The binder, an antibody Fv, covers a patch of the Bacteroidota XisI protein where a polar loop, carrying asparagine and aspartate, runs into the start of a helix. Alongside lies a more hydrophobic stretch of strand, loop and helix.

Target sequence: MDKITQYQQIILALLQEYAAIKKTLTPGITSQLLIDRENHHYQLLSIGWHNNRFTYTIAFHFDIIDGKIWIQQNNTDALIADELVEKGVSREDIVLGFVPEKAREYSGYGMG

Starting design: VH: QITLKESGPTLVKPTQTLTLTCTFSGFSIGNTNVEVSWIRQPPGKALEWLASIYNNEFTIYNPSLKSRLTVTKDTSKNQVVLTMTNMDPVDTATYYCARLDNDTFDYWGQGTLVTVSS VL: DIQMTQSPSSLSTSVGDRVTITCRASQDISNKLAWYQQKPGKAPKLLIYDASSLQSGVASRFSGSGSGTDFTFTISSLQPEDVATYFCQQYYSVPSTFGQGTKLEIK

The two are predicted to dock like this:
């Protein structure tokens, strides 16, 4: 199994785990998995009305770019980069895309 | 409409650990496009930046204080928590939390004075 | 760390006067400088970012200029509500650092 296919499988498994958890938490809010397998865009979002407040929040957004997993969004309290490492992703292959490039050296992950 | 409020002890003894909580109202802190920072101001002195948290994946600390500081988010409570270990009288200051937007601080809490003395 | 030096440390002037406050960085910070207003007992308020850009909702009598190491903050016509301490912030490098402030009073 090549590295990109392995990373795709890890991302999908992780997003499905979080989608299952979020499914039962808040009335009126649903989770959506938005998956582009060909171009390697993977997103879990929450959307809906609860207590007269509209939610539209991307919980996670991953891209695979040049063999690396870019975390473009993490709007949760979870340490998702560490979870990727636990599932077999190399630290140098993880990029915190939401961190400005000048600050990525402080992340402990890849530079992009 | 957006408000931030610092809470925690106002008096701490030397060597103790300070814990301050910043609570947001009118805004969700779960968005990674918006950072939260802790800044302090010793009496009569310049403001000093302590830390900025993007999310629990990434926090930047003032290098001079890094070994003493921990900042975490709890998005379910809409809170950010600062922990500062081994407090000393020189750490007496007003402590602020602020929202960081494009590297500047556009919303600030009222501040809480923390006095460190025996 | 980048030191920010403000001048003057205090200033007393009259309503309607032009006020000028300067901030000098110990090294080149490009345009990564902000100006804040802090009234007694209140939190700071952002006025200007990127040296010269006016924050939304801030009165047009406030302005900023400069780049590199020398920066200027100006109030074109002082109003009574402008009594405050003003300070600069550099955000070019970590750690972000602040000037010591300039206390502005009305004669």

Residues are numbered sequentially along each chain. Binder residues are marked VH or VL, and all others belong to the target. Every structure and binding outcome here is computed, and none is measured. The starting design is the first baseline.

## VH T32N/E57N

VH Thr32 hydrogen-bonds to Gln73 and Asn75. VH Glu57 hydrogen-bonds to Asn74 and the backbone of Ile80 and Ala81, while resting against Leu79 and Phe98. What happens when both become asparagine?

The pair is predicted to destabilize the complex strongly, and no reliable binding pose emerges. Asparagine may be too short to reach the backbone that glutamate holds, although this mutant cannot separate the two mutations.

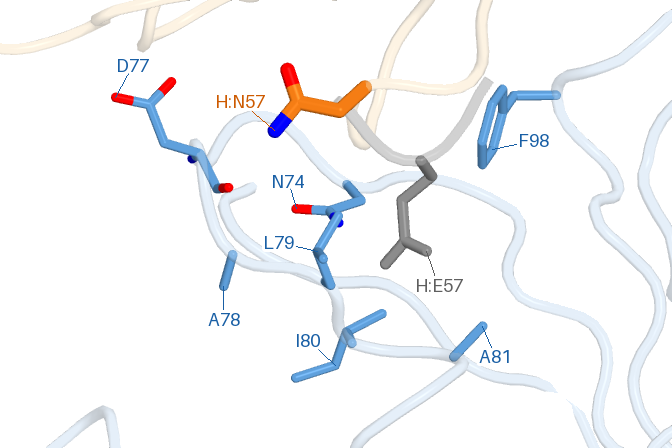
VH E57N laid onto the baseline pose, with the old side chain gray, the new one orange, and target residues including Asn74, Ile80 and Ala81 blue. These views use one predicted model apiece and draw its polar contacts as dashes; only those that persist from model to model count as bonds in the text.

## VH G30S/E57Y

VH Gly30 only grazes Asn75. How does a serine there fare, together with a tyrosine where VH Glu57 meets Asn74 and the helix?

A large destabilization is predicted, with no trustworthy pose. Backbone NH groups at the start of a helix suit a carboxylate, and a neutral, bulky ring is probably a poor substitute.

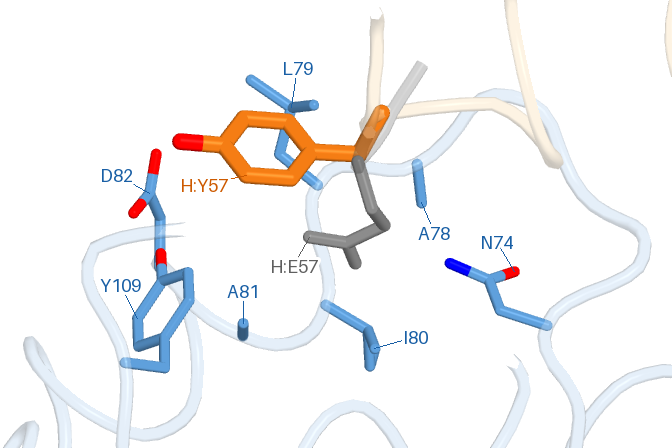
VH E57Y laid onto the baseline pose, near target Asn74, Ile80 and Ala81.

## VH N31L/N56H

VH Asn31 brushes Asn75, and VH Asn56 hydrogen-bonds to the backbone of Asp77. What do leucine and histidine do along this loop?

They are predicted to destabilize the complex severely, leaving the binder's placement uncertain. The histidine ring may fit the loop badly, but the leucine could share the blame.

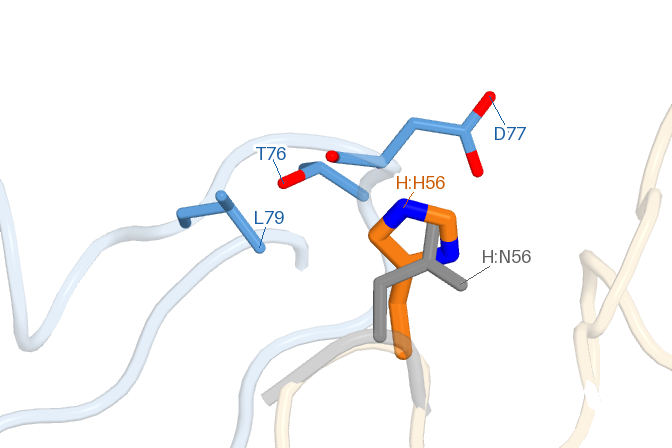
VH N56H with target Thr76, Asp77 and Leu79.

## VH T32S/E57W

Suppose VH Thr32, the partner of Gln73, loses its methyl group, while tryptophan replaces VH Glu57 against Ile80 and Ala81. Which way does the complex move?

It is predicted to be far less stable, again without a dependable pose, so the starting design remains the baseline. Serine keeps a hydroxyl, which makes the large, uncharged indole the likelier cause.

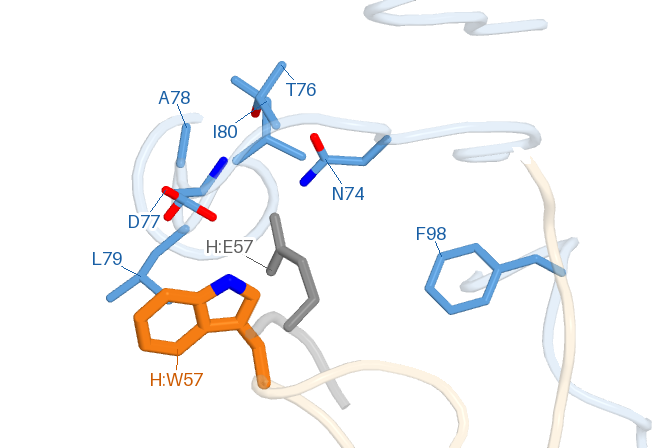
VH E57W with target Asn74, Leu79, Ile80 and Phe98.

## VH D103I/VL P95L

Neither VH Asp103 nor VL Pro95 is in steady contact with the target. Does it matter if both become branched hydrophobic residues?

The pair is predicted to stabilize the complex and becomes the baseline. VH Ile103 finds no lasting partner, but VL Leu95 lies against Tyr106. The backbones of VL Tyr91 and VL Tyr92 gain hydrogen bonds to Lys102, and VH Tyr54 meets Phe98. Removing proline may let CDR-L3 settle onto the target, though neither mutation is tested alone.

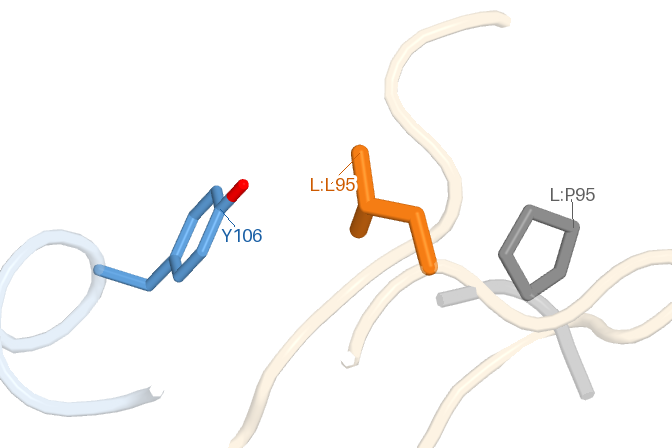
VL P95L with target Tyr106.

## VH E57M/I60Y

In this baseline VH Ile60 leans on Tyr106, and VH Glu57 still holds Asn74 and the helix backbone. What follows from tyrosine at the former and methionine at the latter?

The mutant is predicted to destabilize the complex and is set aside. VH Met57 occupies the glutamate's site and even reaches Ile71, but makes none of its hydrogen bonds. VH Tyr60 scarcely meets Tyr106, and hydrogen bonds from VH Asn55 to Asn74 and VL Tyr91 to Lys102 disappear. Filling the space apparently does not replace the polar contacts.

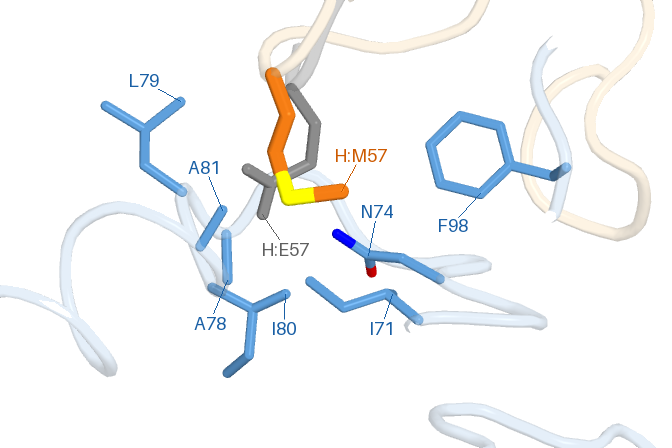
VH E57M with target Ile71, Asn74, Ile80, Ala81 and Phe98.

## VH E57I/F58W

VH Phe58 nestles among Leu96, Val99, Ala103, Tyr106 and Ser107. What if it grows to tryptophan while VH Glu57, on the helix backbone, becomes isoleucine?

The prediction is a strongly destabilized complex with no settled pose. The isoleucine side chain cannot hydrogen-bond, and tryptophan may crowd its site.

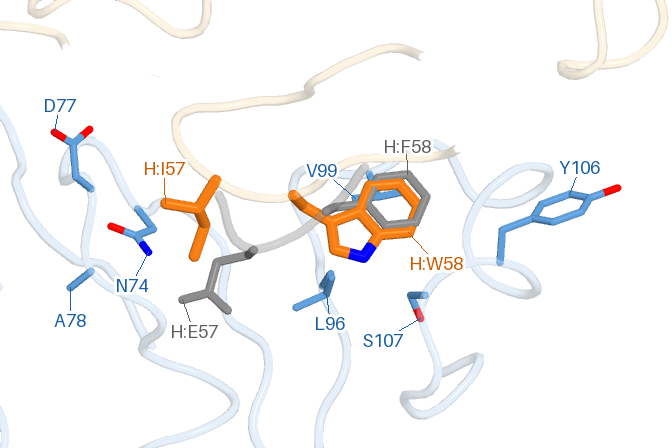
VH E57I/F58W laid onto the baseline pose, near target Asn74, Leu96, Val99 and Tyr106.

## VH E57L/VL L95E

VH Glu57 bonds to Asn74, Ile80 and Ala81, and VL Leu95 touches Tyr106. What comes of swapping their side chains?

The swap is predicted to destabilize the complex greatly, and the binder cannot be placed reliably. Net charge is unchanged, but each site plausibly gets unsuitable chemistry: hydrocarbon against backbone NH groups, and a carboxylate against an aromatic ring.

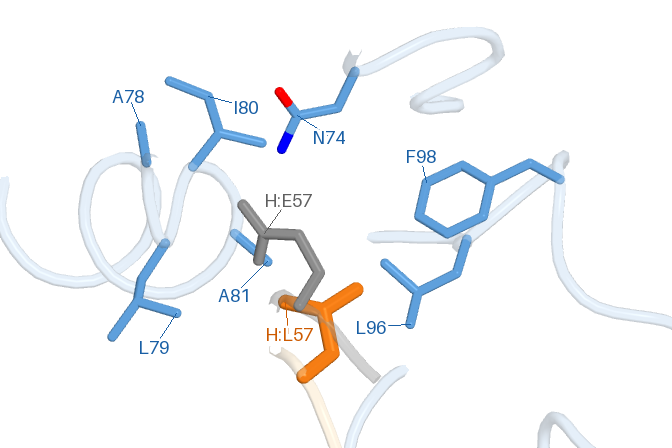
VH E57L with target Asn74, Ile80, Ala81 and Phe98.

## VH E35F/I103D

VH Glu35 and VH Ile103 have no steady partners on the target. What is the effect of making the first phenylalanine and returning the second to aspartate?

Together they are predicted to stabilize the complex, and both join the baseline. VH Phe35 sits against Phe98 and Pro100, while VH Asp103 now forms a salt bridge with Lys102 that the starting design lacks. VH Tyr54 shifts from Phe98 to Val99, and VH Asn55 and VH Asn56 lose their hydrogen bonds to the target backbone. The added nonpolar contact and charge pairing seem to outweigh those losses.

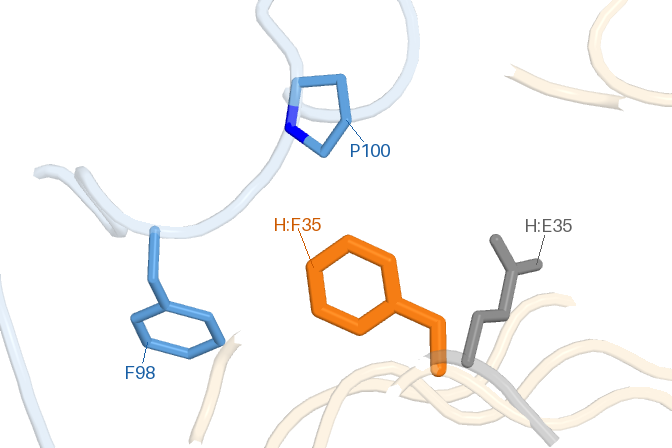
VH E35F with target Phe98 and Pro100.

## VH F58L/VL Y92F

VH Phe58 spans the site from Leu96 to Ser107, whereas VL Tyr92 now only skims Lys102. How does the complex respond to trimming both?

Stabilization is predicted, and this mutant becomes the baseline. VH Leu58 gives up Leu96 but keeps Val99, Ala103, Tyr106 and Ser107, and VL Phe92 stays marginal. VH Asn56 regains its bond to Asp77, so the smaller leucine may let CDR-H2 seat more comfortably.

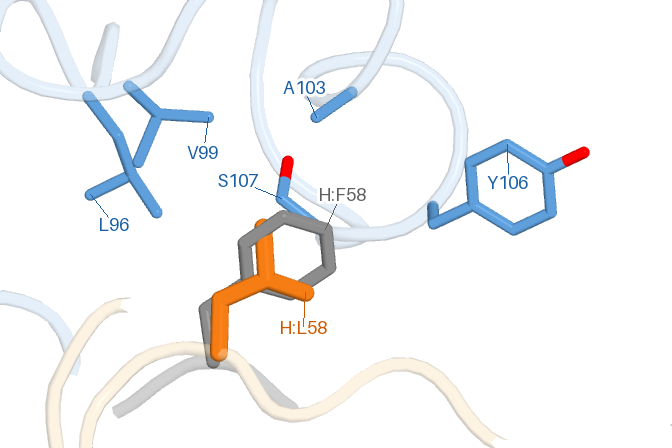
VH F58L with target Leu96, Val99, Ala103, Tyr106 and Ser107.

## VH N56P/L58V

What if VH Leu58, lying on Val99, Ala103, Tyr106 and Ser107, shrinks to valine, and proline replaces VH Asn56 at the backbone of Asp77?

These mutations are predicted to destabilize the complex sharply. VH Val58 loses Ala103 and Tyr106, and VH Pro56 touches Asp77 without a hydrogen bond. VH Glu57 trades its bond to Asn74 for one to the backbone of Asp82, close to that residue's negative charge. Valine is probably too short, and proline may distort the loop.

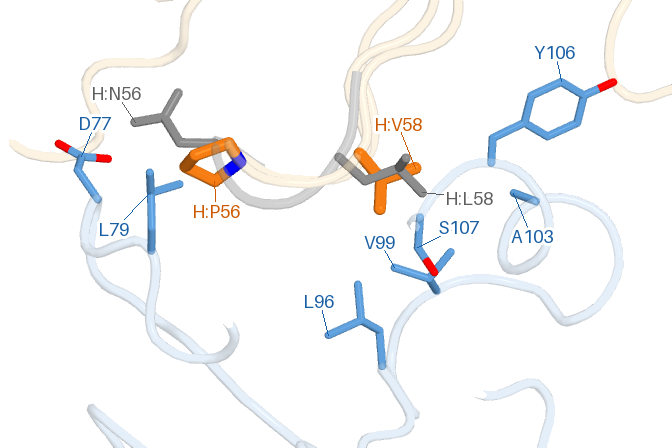
VH N56P/L58V with target Asp77, Val99, Ala103, Tyr106 and Ser107.

## VH N31I/N56D

VH Asn31 hardly reaches Asn75, while VH Asn56 bonds to the backbone of Asp77. How do isoleucine and aspartate compare?

They are predicted to destabilize the complex, so the baseline stands. VH Ile31 remains peripheral, but VH Asp56 loses the hydrogen bond and brings its charge close to Asp77. The backbone of VH Thr75 also lets go of Asp77. Repulsion between the carboxylates is a likely contributor.

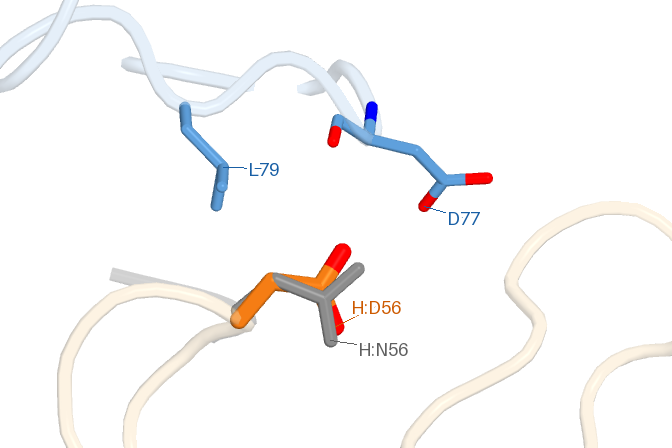
VH N56D with target Asp77 and Leu79.

## VH G30L/VL Y91R

VH Gly30 lightly touches Asn74 and Asn75, and VL Tyr91 bonds to Lys102 through its own backbone. What do leucine and arginine change?

Predicted stability is about the same, and neither mutation is kept. VH Leu30 rests on Asn75, and VH Glu57 loses its packing against Ala81. VL Arg91 retains the bond to Lys102 despite their like charges, presumably because a backbone contact depends little on the side chain.

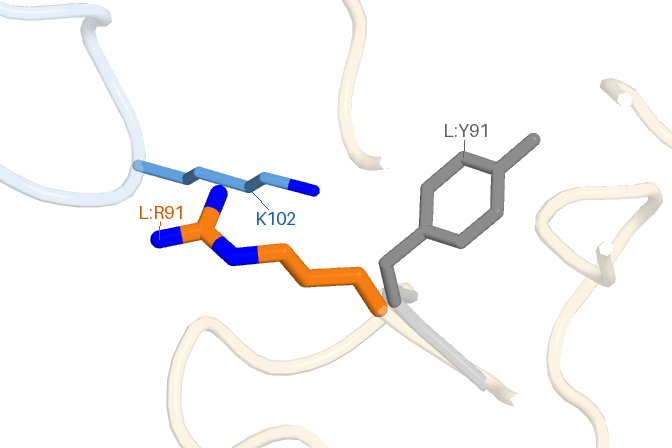
VL Y91R with target Lys102.

## VH T32N/VL F92Y

VH Thr32 bonds to Gln73 and now also touches Phe98, while VL Phe92 sits at the fringe of Lys102. What happens with asparagine at the first and tyrosine back at the second?

The complex is predicted to be about as stable as before, and the baseline stays. VH Asn32 gives up those contacts and merely grazes Asn75, and VL Tyr92 remains marginal. The contacts do not explain why the loss costs so little. The result does point toward VH E57N as the problem in the first mutant, and VH F58L as the useful half of its pair.

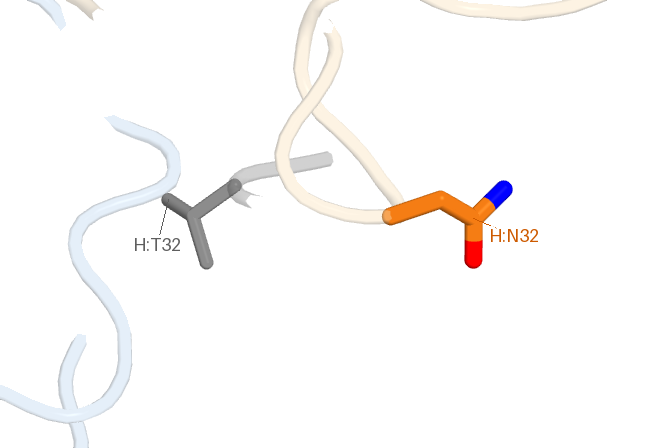
VH T32N with the baseline binder laid onto the new pose, and no target residue near enough to draw.

## VH G30I/VL S52T

VH Gly30 lies at the edge of Asn74 and Asn75, and VL Ser52 has no steady target contact. Do branched side chains make a difference here?

Predicted stability is essentially unchanged, and the mutant is not carried forward. VH Ile30 lies against Asn75 and adds a backbone hydrogen bond to it, while VL Thr52 finds no partner. As with leucine, extra contact at this polar rim seems to be worth little.

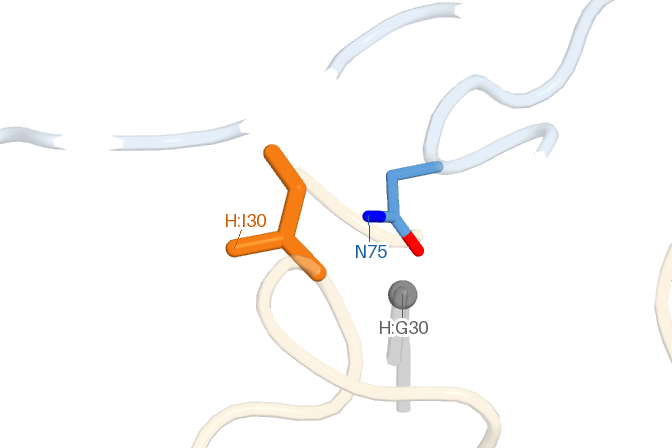
VH G30I with target Asn75.

## What this surface asks of a binder

The best design of the series carries VH E35F/F58L and VL Y92F/P95L, and is predicted to form a far more stable complex than the starting design.

Its sequence: VH: QITLKESGPTLVKPTQTLTLTCTFSGFSIGNTNVFVSWIRQPPGKALEWLASIYNNELTIYNPSLKSRLTVTKDTSKNQVVLTMTNMDPVDTATYYCARLDNDTFDYWGQGTLVTVSS VL: DIQMTQSPSSLSTSVGDRVTITCRASQDISNKLAWYQQKPGKAPKLLIYDASSLQSGVASRFSGSGSGTDFTFTISSLQPEDVATYFCQQYFSVLSTFGQGTKLEIK

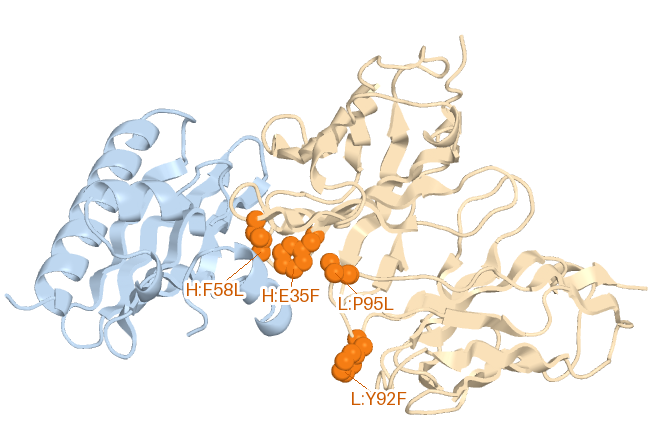
The whole final complex, with the target pale blue, the binder pale orange, and side chains that differ from the start as orange spheres.

The predictions favor an interface built around CDR-H2. VH position 57 calls for glutamate, which reaches Asn74 and the backbone of Ile80 and Ala81. Every mutant that replaces it fares worse, though each also carries another mutation. Asparagine is preferred at VH position 56, facing Asp77, and a medium-sized hydrophobic residue, leucine, at VH position 58, against Val99, Ala103 and Tyr106.

Around this core, the favored design puts aromatic VH Phe35 and VH Tyr54 on Pro100, and meets Lys102 with VH Asp103 and the backbone of VL Tyr91. Leucine in place of proline at VL position 95 may help through loop shape, since in the final complex it is VL Val94 that lies on Lys102, Ala103 and Tyr106. VH positions 30 and 32 and VL positions 52, 91 and 92 appear to tolerate some change.

The predictions argue against trading the carboxylate of VH Glu57 for a short amide, a ring or a hydrophobic chain. They also disfavor aspartate, proline or histidine at VH position 56 and, less certainly, a side chain as small as valine or as large as tryptophan at VH position 58.